Client: The target is a Roadblock/LC7 family protein from Nitrososphaerota.

Target sequence: MNYTKLCSLVSGLEPAIRGVFVYHFSGELLAGGMLEDVKSYLPNEEITKSIRNTISRWKSRESLYPFLGTGKYSITEYEKIKRITFLLETHVILVISMEVEVDHDLVIKKVLQLIKQKI

Starting minibinder: SPEIEAAVDRAVAAYRESRKRFFTAETEEEARAIKRALAEESGGEGFSLLVPEPDSSGVPIMIAPRRQ

The two are predicted to dock like this:
């Protein structure tokens, strides 16, 4: 899967997307970033911690896969932003940050189509 | 800078002569120069930058078409 192309396509799905990132479970950023005019509400230290925690949650879900099937996505909404995470492939996640006004159901549908097409 | 000018020329040539619409750069300065030149070539159609975290060694800045 071409992660750089995926980030580019996802960033264009909605005008109020804040950032699009692909992380390995090691915590390494593989592609993407924040949209240029968007400032993170989090200092860098908290960004790193938040991503570690997100990865930890995805790891813990793996024990359920023999019973429930593979995880697809998770969404967390804060008062100021929404964040959607997707399992792209073994130990690789896509993270999308967006304004709370964005239609997250539409974003999820479009992203799942992109993942299925293996772009 | 001559390196940035060369990168801009390559991006504009690829835009004109192929279907390439996604570009990368190593620095924000280079990325902004490419974005500005592509905006001129596309008649003001938008591109956006995706900027990785400062500590992300080896992850380029992306220049991608803006959704309207």
């Amino acid at each position: 899967m071409n992660y750089t192309k995926l980030c580019s396509l996802v960033s264009g799905l909605e005008p109020a997307i804040r950032g699009v990132f692909v992380y390995h479970f090691s915590g390494e950023l593989l592609a993407g970033g924040m949209l240029e005019d968007v400032k993170s509400y989090l200092p860098n230290e908290e960004i790193t911690k938040s991503i570690r925690n997100t990865i930890s949650r995805w790891k813990s879900r793996e024990s359920l896969y023999p019973f429930l099937g593979t995880g697809k996505y998770s969404i967390t909404e804060y008062e100021k932003i929404k964040r959607i995470t997707f399992l792209l492939e073994t130990h690789v996640i896509l993270v999308i940050s967006m304004e709370v006004e964005v239609d997250h159901d539409l974003v999820i549908k479009k992203v799942l189509q992109l993942i299925k097409q293996k772009i | 800078s001559p390196e940035i000018e060369a990168a801009v020329d390559r991006a504009v040539a690829a835009y004109r002569e192929s279907r390439k619409r996604f570009f990368t750069a190593e620095t924000e300065e280079e990325a902004r120069a490419i974005k500005r030149a592509l905006a001129e070539e596309s008649g003001g159609e938008g591109f956006s930058l995706l900027v990785p975290e400062p500590d992300s060694s080896g992850v380029p800045i992306m220049i991608a078409p803006r959704r309207q």

Consultant: All structures and binding outcomes here are computed predictions, and none is an experimental measurement.

Client: The first step puts F22->W/L49->F into the binder. What happens?

Consultant: Computed binding goes down sharply. In the starting binder, loop residue F22 rests on the target's S8, while L49, on strand 2, lies against the target's E36 and hydrogen-bonds to it through the backbone. With both side chains enlarged, the binder cannot be placed reliably. Crowding is a possible cause, but either mutation could be responsible. The starting design remains the template, meaning the best design so far, on which each step builds.

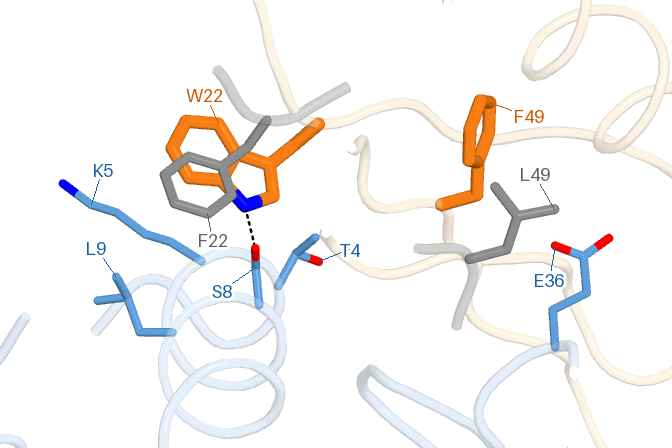
F22->W/L49->F near target T4, K5, S8, L9 and E36, with old side chains gray, new ones orange and target residues blue. Each close-up shows one of several predicted models, with close polar atoms joined by dashes; the text follows the consensus of the predictions, so the two can differ.

Client: What about V51->L, also on strand 2?

Consultant: It ranks better and becomes the template. Valine and leucine both form a main-chain hydrogen bond with the target's M34 and touch its E36. Leucine's longer reach may fill the space more snugly, though the unchanged contacts do not explain the gain.

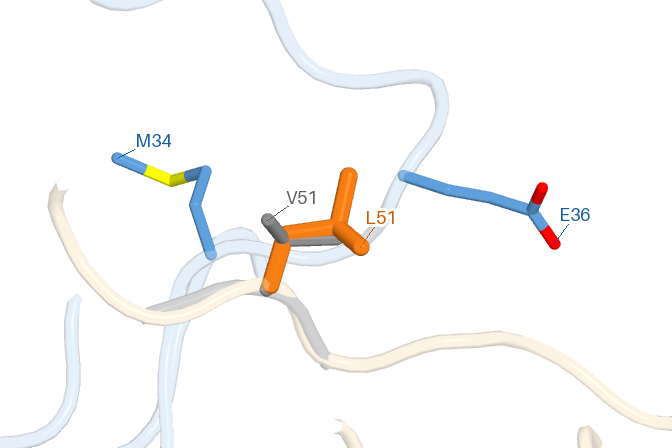
V51->L beside target M34 and E36.

Client: With L51 in place, how does E53->M/R66->H fare?

Consultant: Predicted binding is essentially unchanged, so neither loop mutation is kept. Binder position 53 trades a hydrogen bond to the target's Y23 for nonpolar contact with its I47. Position 66 gives up a salt bridge to the target's D37, and the histidine instead hydrogen-bonds to the backbone of target S11 and P15 and leans on P15 and L35. The binder's R67 also loses touch with target G12. Gains and losses may simply cancel.

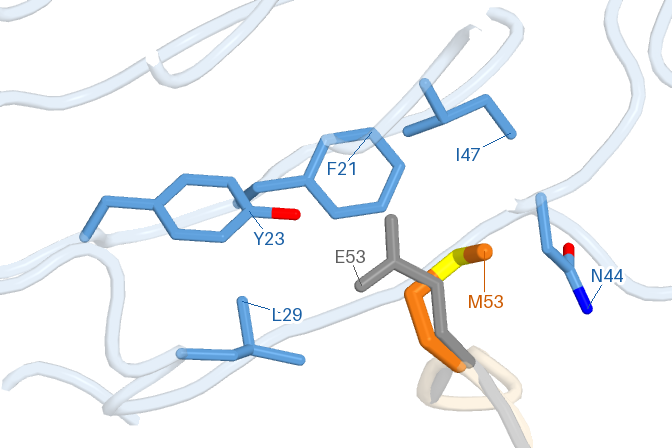
E53->M among target F21, Y23, L29, N44 and I47.

Client: And K35->Y/P52->T?

Consultant: That pair is far inferior by the score. In the template, K35 on helix 2 forms a salt bridge with the target's E36, and loop residue P52 only grazes target L29, G32 and G33. The variant has no dependable docked position. It removes both a positive charge and a proline's backbone restraint, and this step cannot separate their effects.

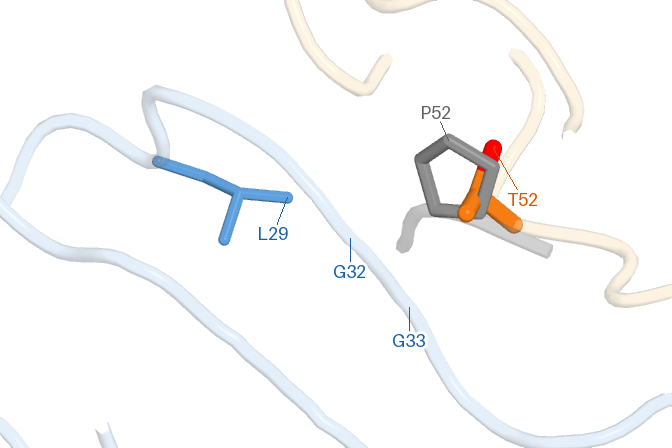
P52->T laid onto the template's pose, near target L29, G32 and G33.

Client: What does R67->P do, near the binder's C-terminus?

Consultant: It ranks about level with the template and is not adopted. The arginine lies against target G12 and L13, with its positive charge close to that of target K110. Proline removes this like-charge pairing and sits against target G12, E14 and P15. Any relief from repulsion seems small, or is offset by something else.

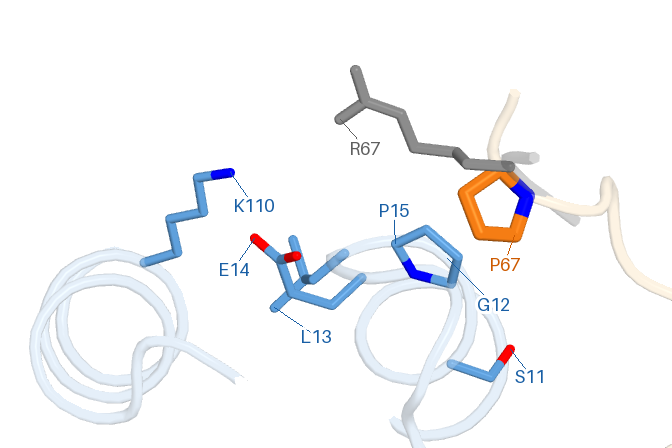
R67->P with target S11, G12, L13, E14, P15 and K110.

Client: How does L49->Q do by itself?

Consultant: Predicted binding is greatly reduced. The leucine ties binder strand 2 to the target's E36 through backbone hydrogen bonds and close packing, whereas the glutamine variant yields no trustworthy complex. Glutamine has the same backbone atoms, so the side chain evidently matters. Leucine's nonpolar shape may hold the strand where those bonds can form.

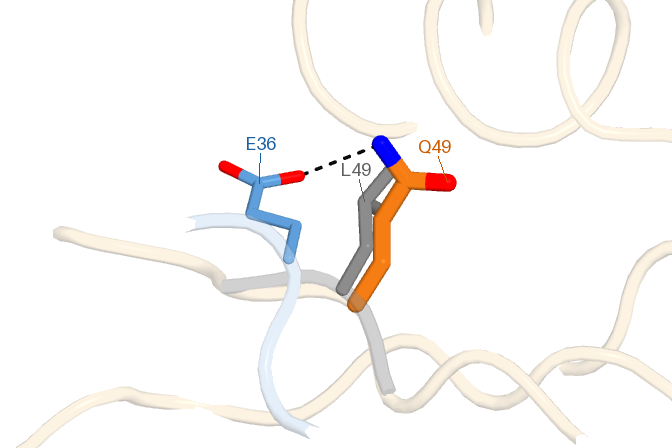
L49->Q next to target E36.

Client: What comes of P52->S/P54->Q, in the loop after that strand?

Consultant: The variant ranks far worse. Binder S52 brushes target L29, G32 and G33 just as the proline does, and position 54 shifts from faint contact with target N44 to faint contact with Y23, L29 and T48. Such marginal contacts explain little. Proline restricts backbone motion, so one inference is that the loop works best when stiffened.

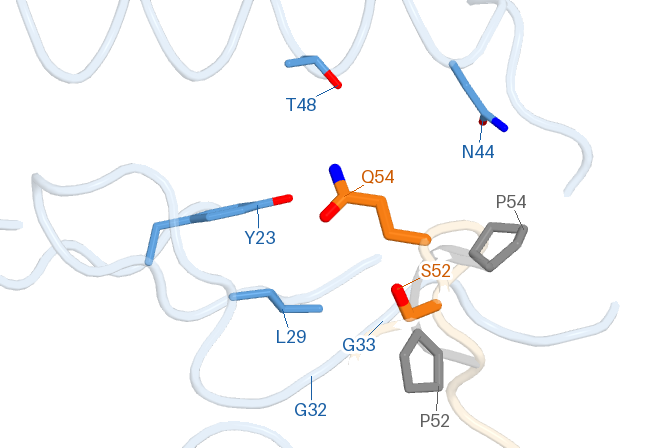
P52->S/P54->Q with target Y23, L29, G32, G33, N44 and T48.

Client: Suppose the mutations are L49->V/M62->L.

Consultant: They are predicted to destabilize the complex severely. The template has L49 paired with target E36, and M62, on strand 3, against T4 and C7 of a target helix. No reliable arrangement emerges for the variant. Both replacements are nonpolar, which suggests that hydrophobicity alone is not enough at one or both positions.

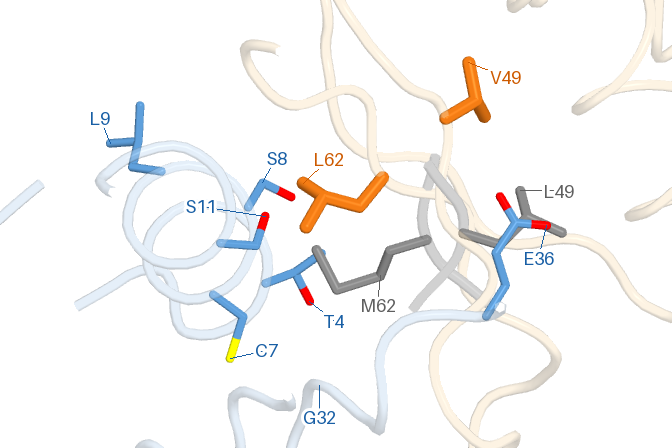
L49->V/M62->L laid onto the template's pose, with target T4, C7, S8, L9, S11, G32 and E36.

Client: What about K35->M alone?

Consultant: Computed binding drops steeply. Methionine is long and flexible like lysine but uncharged, and the salt bridge to the target's E36 dwindles to a glancing touch. A new contact between binder V59 and target L30 does not compensate. This points to the positive charge as the useful feature of the binder's K35.

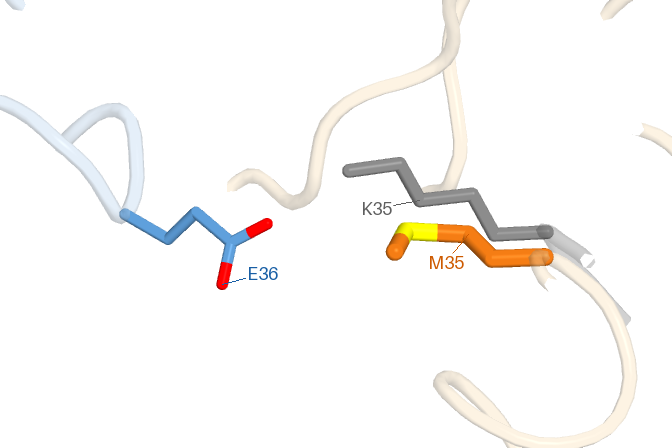
K35->M beside target E36.

Client: How does F22->Y/R67->L compare with the template?

Consultant: The two are about equal by the score, so the template stays. There, F22 touches target S8 and L9, and tyrosine retains only S8. Leucine at binder position 67 keeps target G12, exchanges L13 for P15 and removes the charge near K110. As with proline, taking away that charge brings no evident benefit.

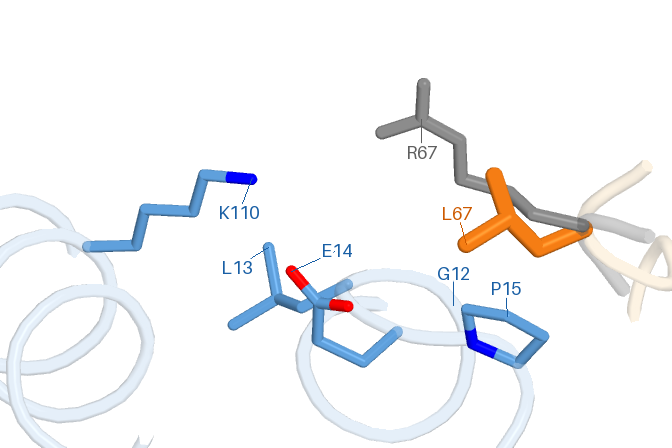
R67->L near target G12, L13, E14, P15 and K110.

Client: And the loop mutation V59->W?

Consultant: It ranks much worse. The binder's valine nestles against L29 and A31 in a target loop, and with tryptophan the binding mode becomes uncertain. That nonpolar patch probably has room for a compact side chain but not for an indole ring.

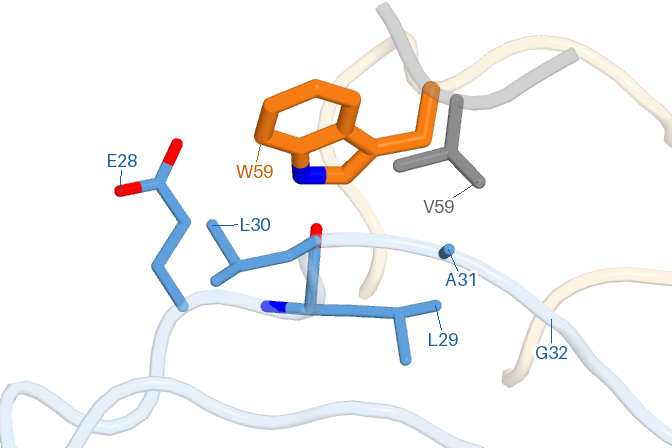
V59->W with target E28, L29, L30, A31 and G32.

Client: What is the result of L49->N/S56->L?

Consultant: Predicted binding is heavily reduced. In the template, L49 bonds to target E36 and loop residue S56 touches target L29, but the variant's placement is too doubtful to read contacts from. Given the glutamine result, a polar residue at 49 is a reasonable suspect, although S56->L could contribute.

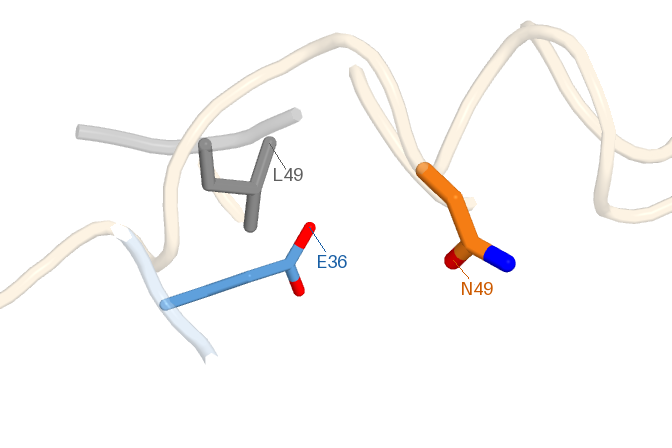
L49->N laid onto the template's pose, beside target E36.

Client: Where does P52->S/E53->S land?

Consultant: Far below the template in the ranking. Binder position 52 still skims target L29, G32 and G33, while S53 loses the glutamate's hydrogen bond to target Y23 and finds no lasting partner. Methionine at 53 also loses that bond in a variant that holds level, so suspicion falls on removing P52, though that mutation is not isolated.

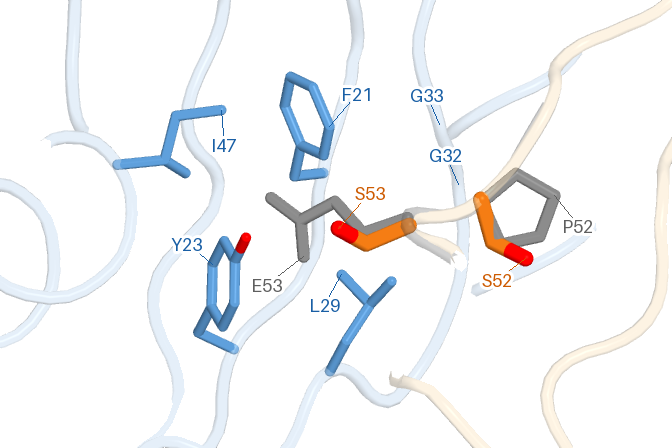
P52->S/E53->S among target F21, Y23, L29, G32, G33 and I47.

Client: What if L49->N is made with S56 left alone?

Consultant: Computed binding again goes down sharply. The leucine's pairing with target E36 gives way to an unresolved complex, so asparagine suffices for a large loss without S56->L. It is close to leucine in size, which supports the idea that this position needs nonpolar character as well as a suitable shape.

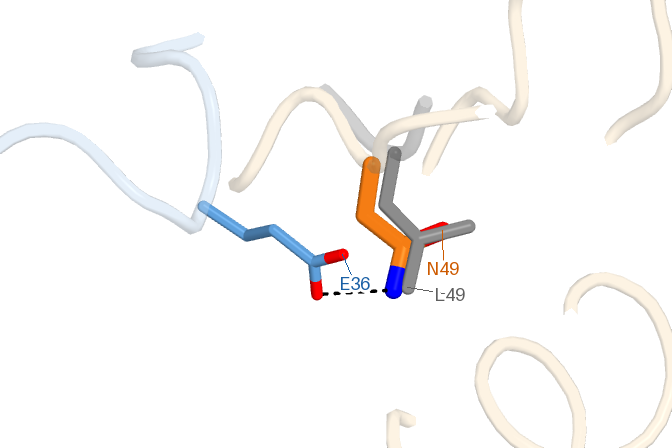
L49->N with target E36.

Client: How about K35->H/E53->W?

Consultant: It is inferior by the score. The binder's W53 keeps a hydrogen bond to target Y23 and adds packing against target F21, M34 and I47. However, H35, shorter than lysine and mostly neutral, loses the salt bridge to target E36 and makes no consistent contact. Binder L49 also loses a backbone hydrogen bond to E36, and binder M62 parts from target C7. Those losses appear to outweigh whatever the tryptophan offers.

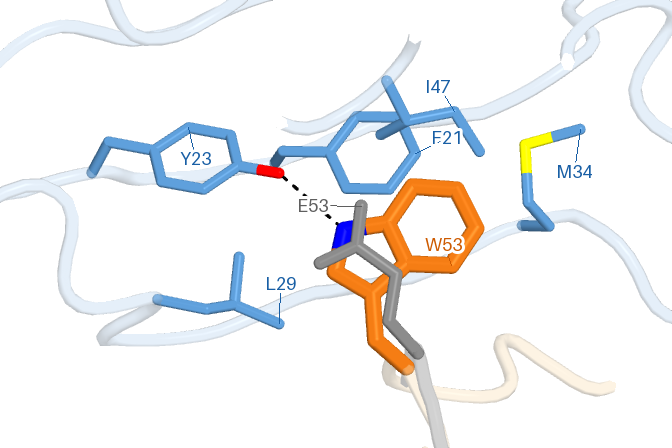
E53->W with target F21, Y23, L29, M34 and I47.

Client: What does L51->A do?

Consultant: It is predicted to destabilize the complex greatly. The leucine pairs with the backbone of target M34 and presses on E36, while alanine leaves the binder without a convincing placement. Leucine ranks above valine here and far above alanine, so nonpolar bulk probably helps seat the strand.

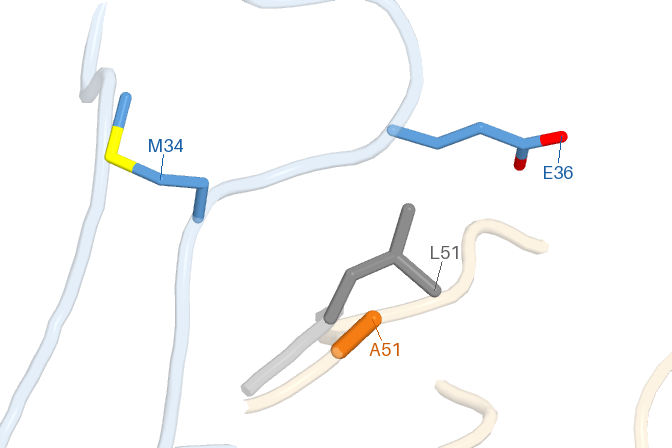
L51->A beside target M34 and E36.

Client: And M62->R, on strand 3?

Consultant: This one ranks far worse. Methionine lies against the target's T4 and C7, and no credible complex is predicted with arginine. A long, charged side chain may be hard to accommodate so close to that helix.

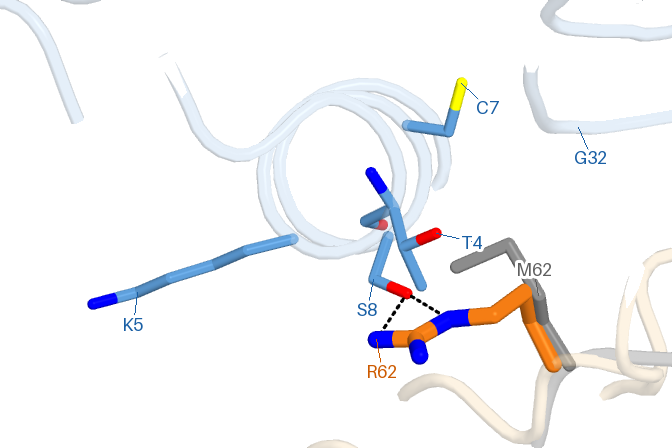
M62->R near target T4, K5, C7, S8 and G32.

Client: What happens with M62->S/R66->N?

Consultant: Predicted binding is greatly improved, and this becomes the template. Binder S62 replaces methionine's packing on target T4 and C7 with a hydrogen bond to target S8. Binder N66 gives up the salt bridge to target D37 and has no persistent partner. Elsewhere, binder L50 gains contact with target G32, and binder V59 with target L30. A small polar residue at 62 may let the surfaces settle closer, but the mutations arrive together, so neither can take sole credit.

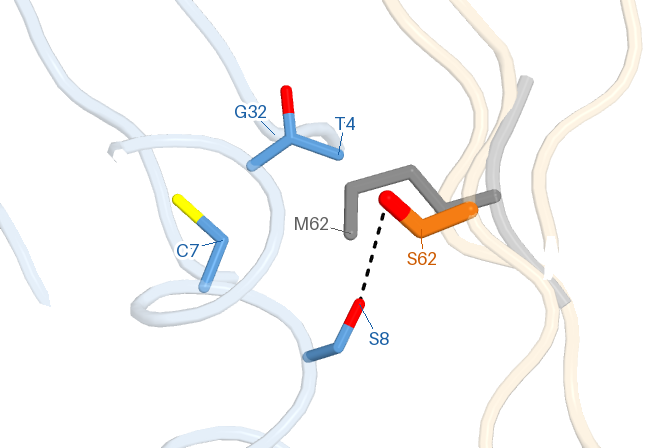
M62->S near target T4, C7, S8 and G32.

Client: Which design is best overall?

Consultant: The one carrying V51->L/M62->S/R66->N. It ranks far better than the start, and its interface is predicted with confidence.

Final sequence: SPEIEAAVDRAVAAYRESRKRFFTAETEEEARAIKRALAEESGGEGFSLLLPEPDSSGVPISIAPNRQ

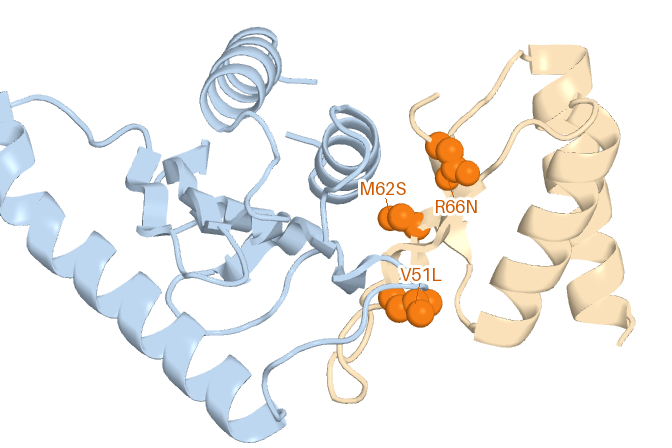
The whole final complex, with the target pale blue, the binder pale orange and the side chains that differ from the start as orange spheres.

Client: So what does this target want from a binder?

Consultant: The predictions favor a binder strand that pairs with the target's backbone at M34 and E36, with leucine at binder positions 49 and 51. Between them, L50 lies against target C7, S11, G32, G33 and L35. They also favor positive charge facing target E36, supplied by binder K35 and, in the final design, R32.

Around that core, the preferred binder has a compact V59 against target L29, L30 and A31, and keeps its loop prolines at 52 and 54, though these are only ever changed in paired mutations. Its F22, S62 and A64 gather around target S8, with serine at 62 favored in combination with asparagine at 66. Binder E53 hydrogen-bonds to target Y23, but that bond may be replaceable, and position 67 accepts arginine, proline or leucine with little predicted change.

The predictions argue against polar amides at binder position 49, alanine at 51, losing the charge at 35, tryptophan at 59 and arginine at 62. Phenylalanine and valine at 49 are suspect too, although each appears only alongside another mutation.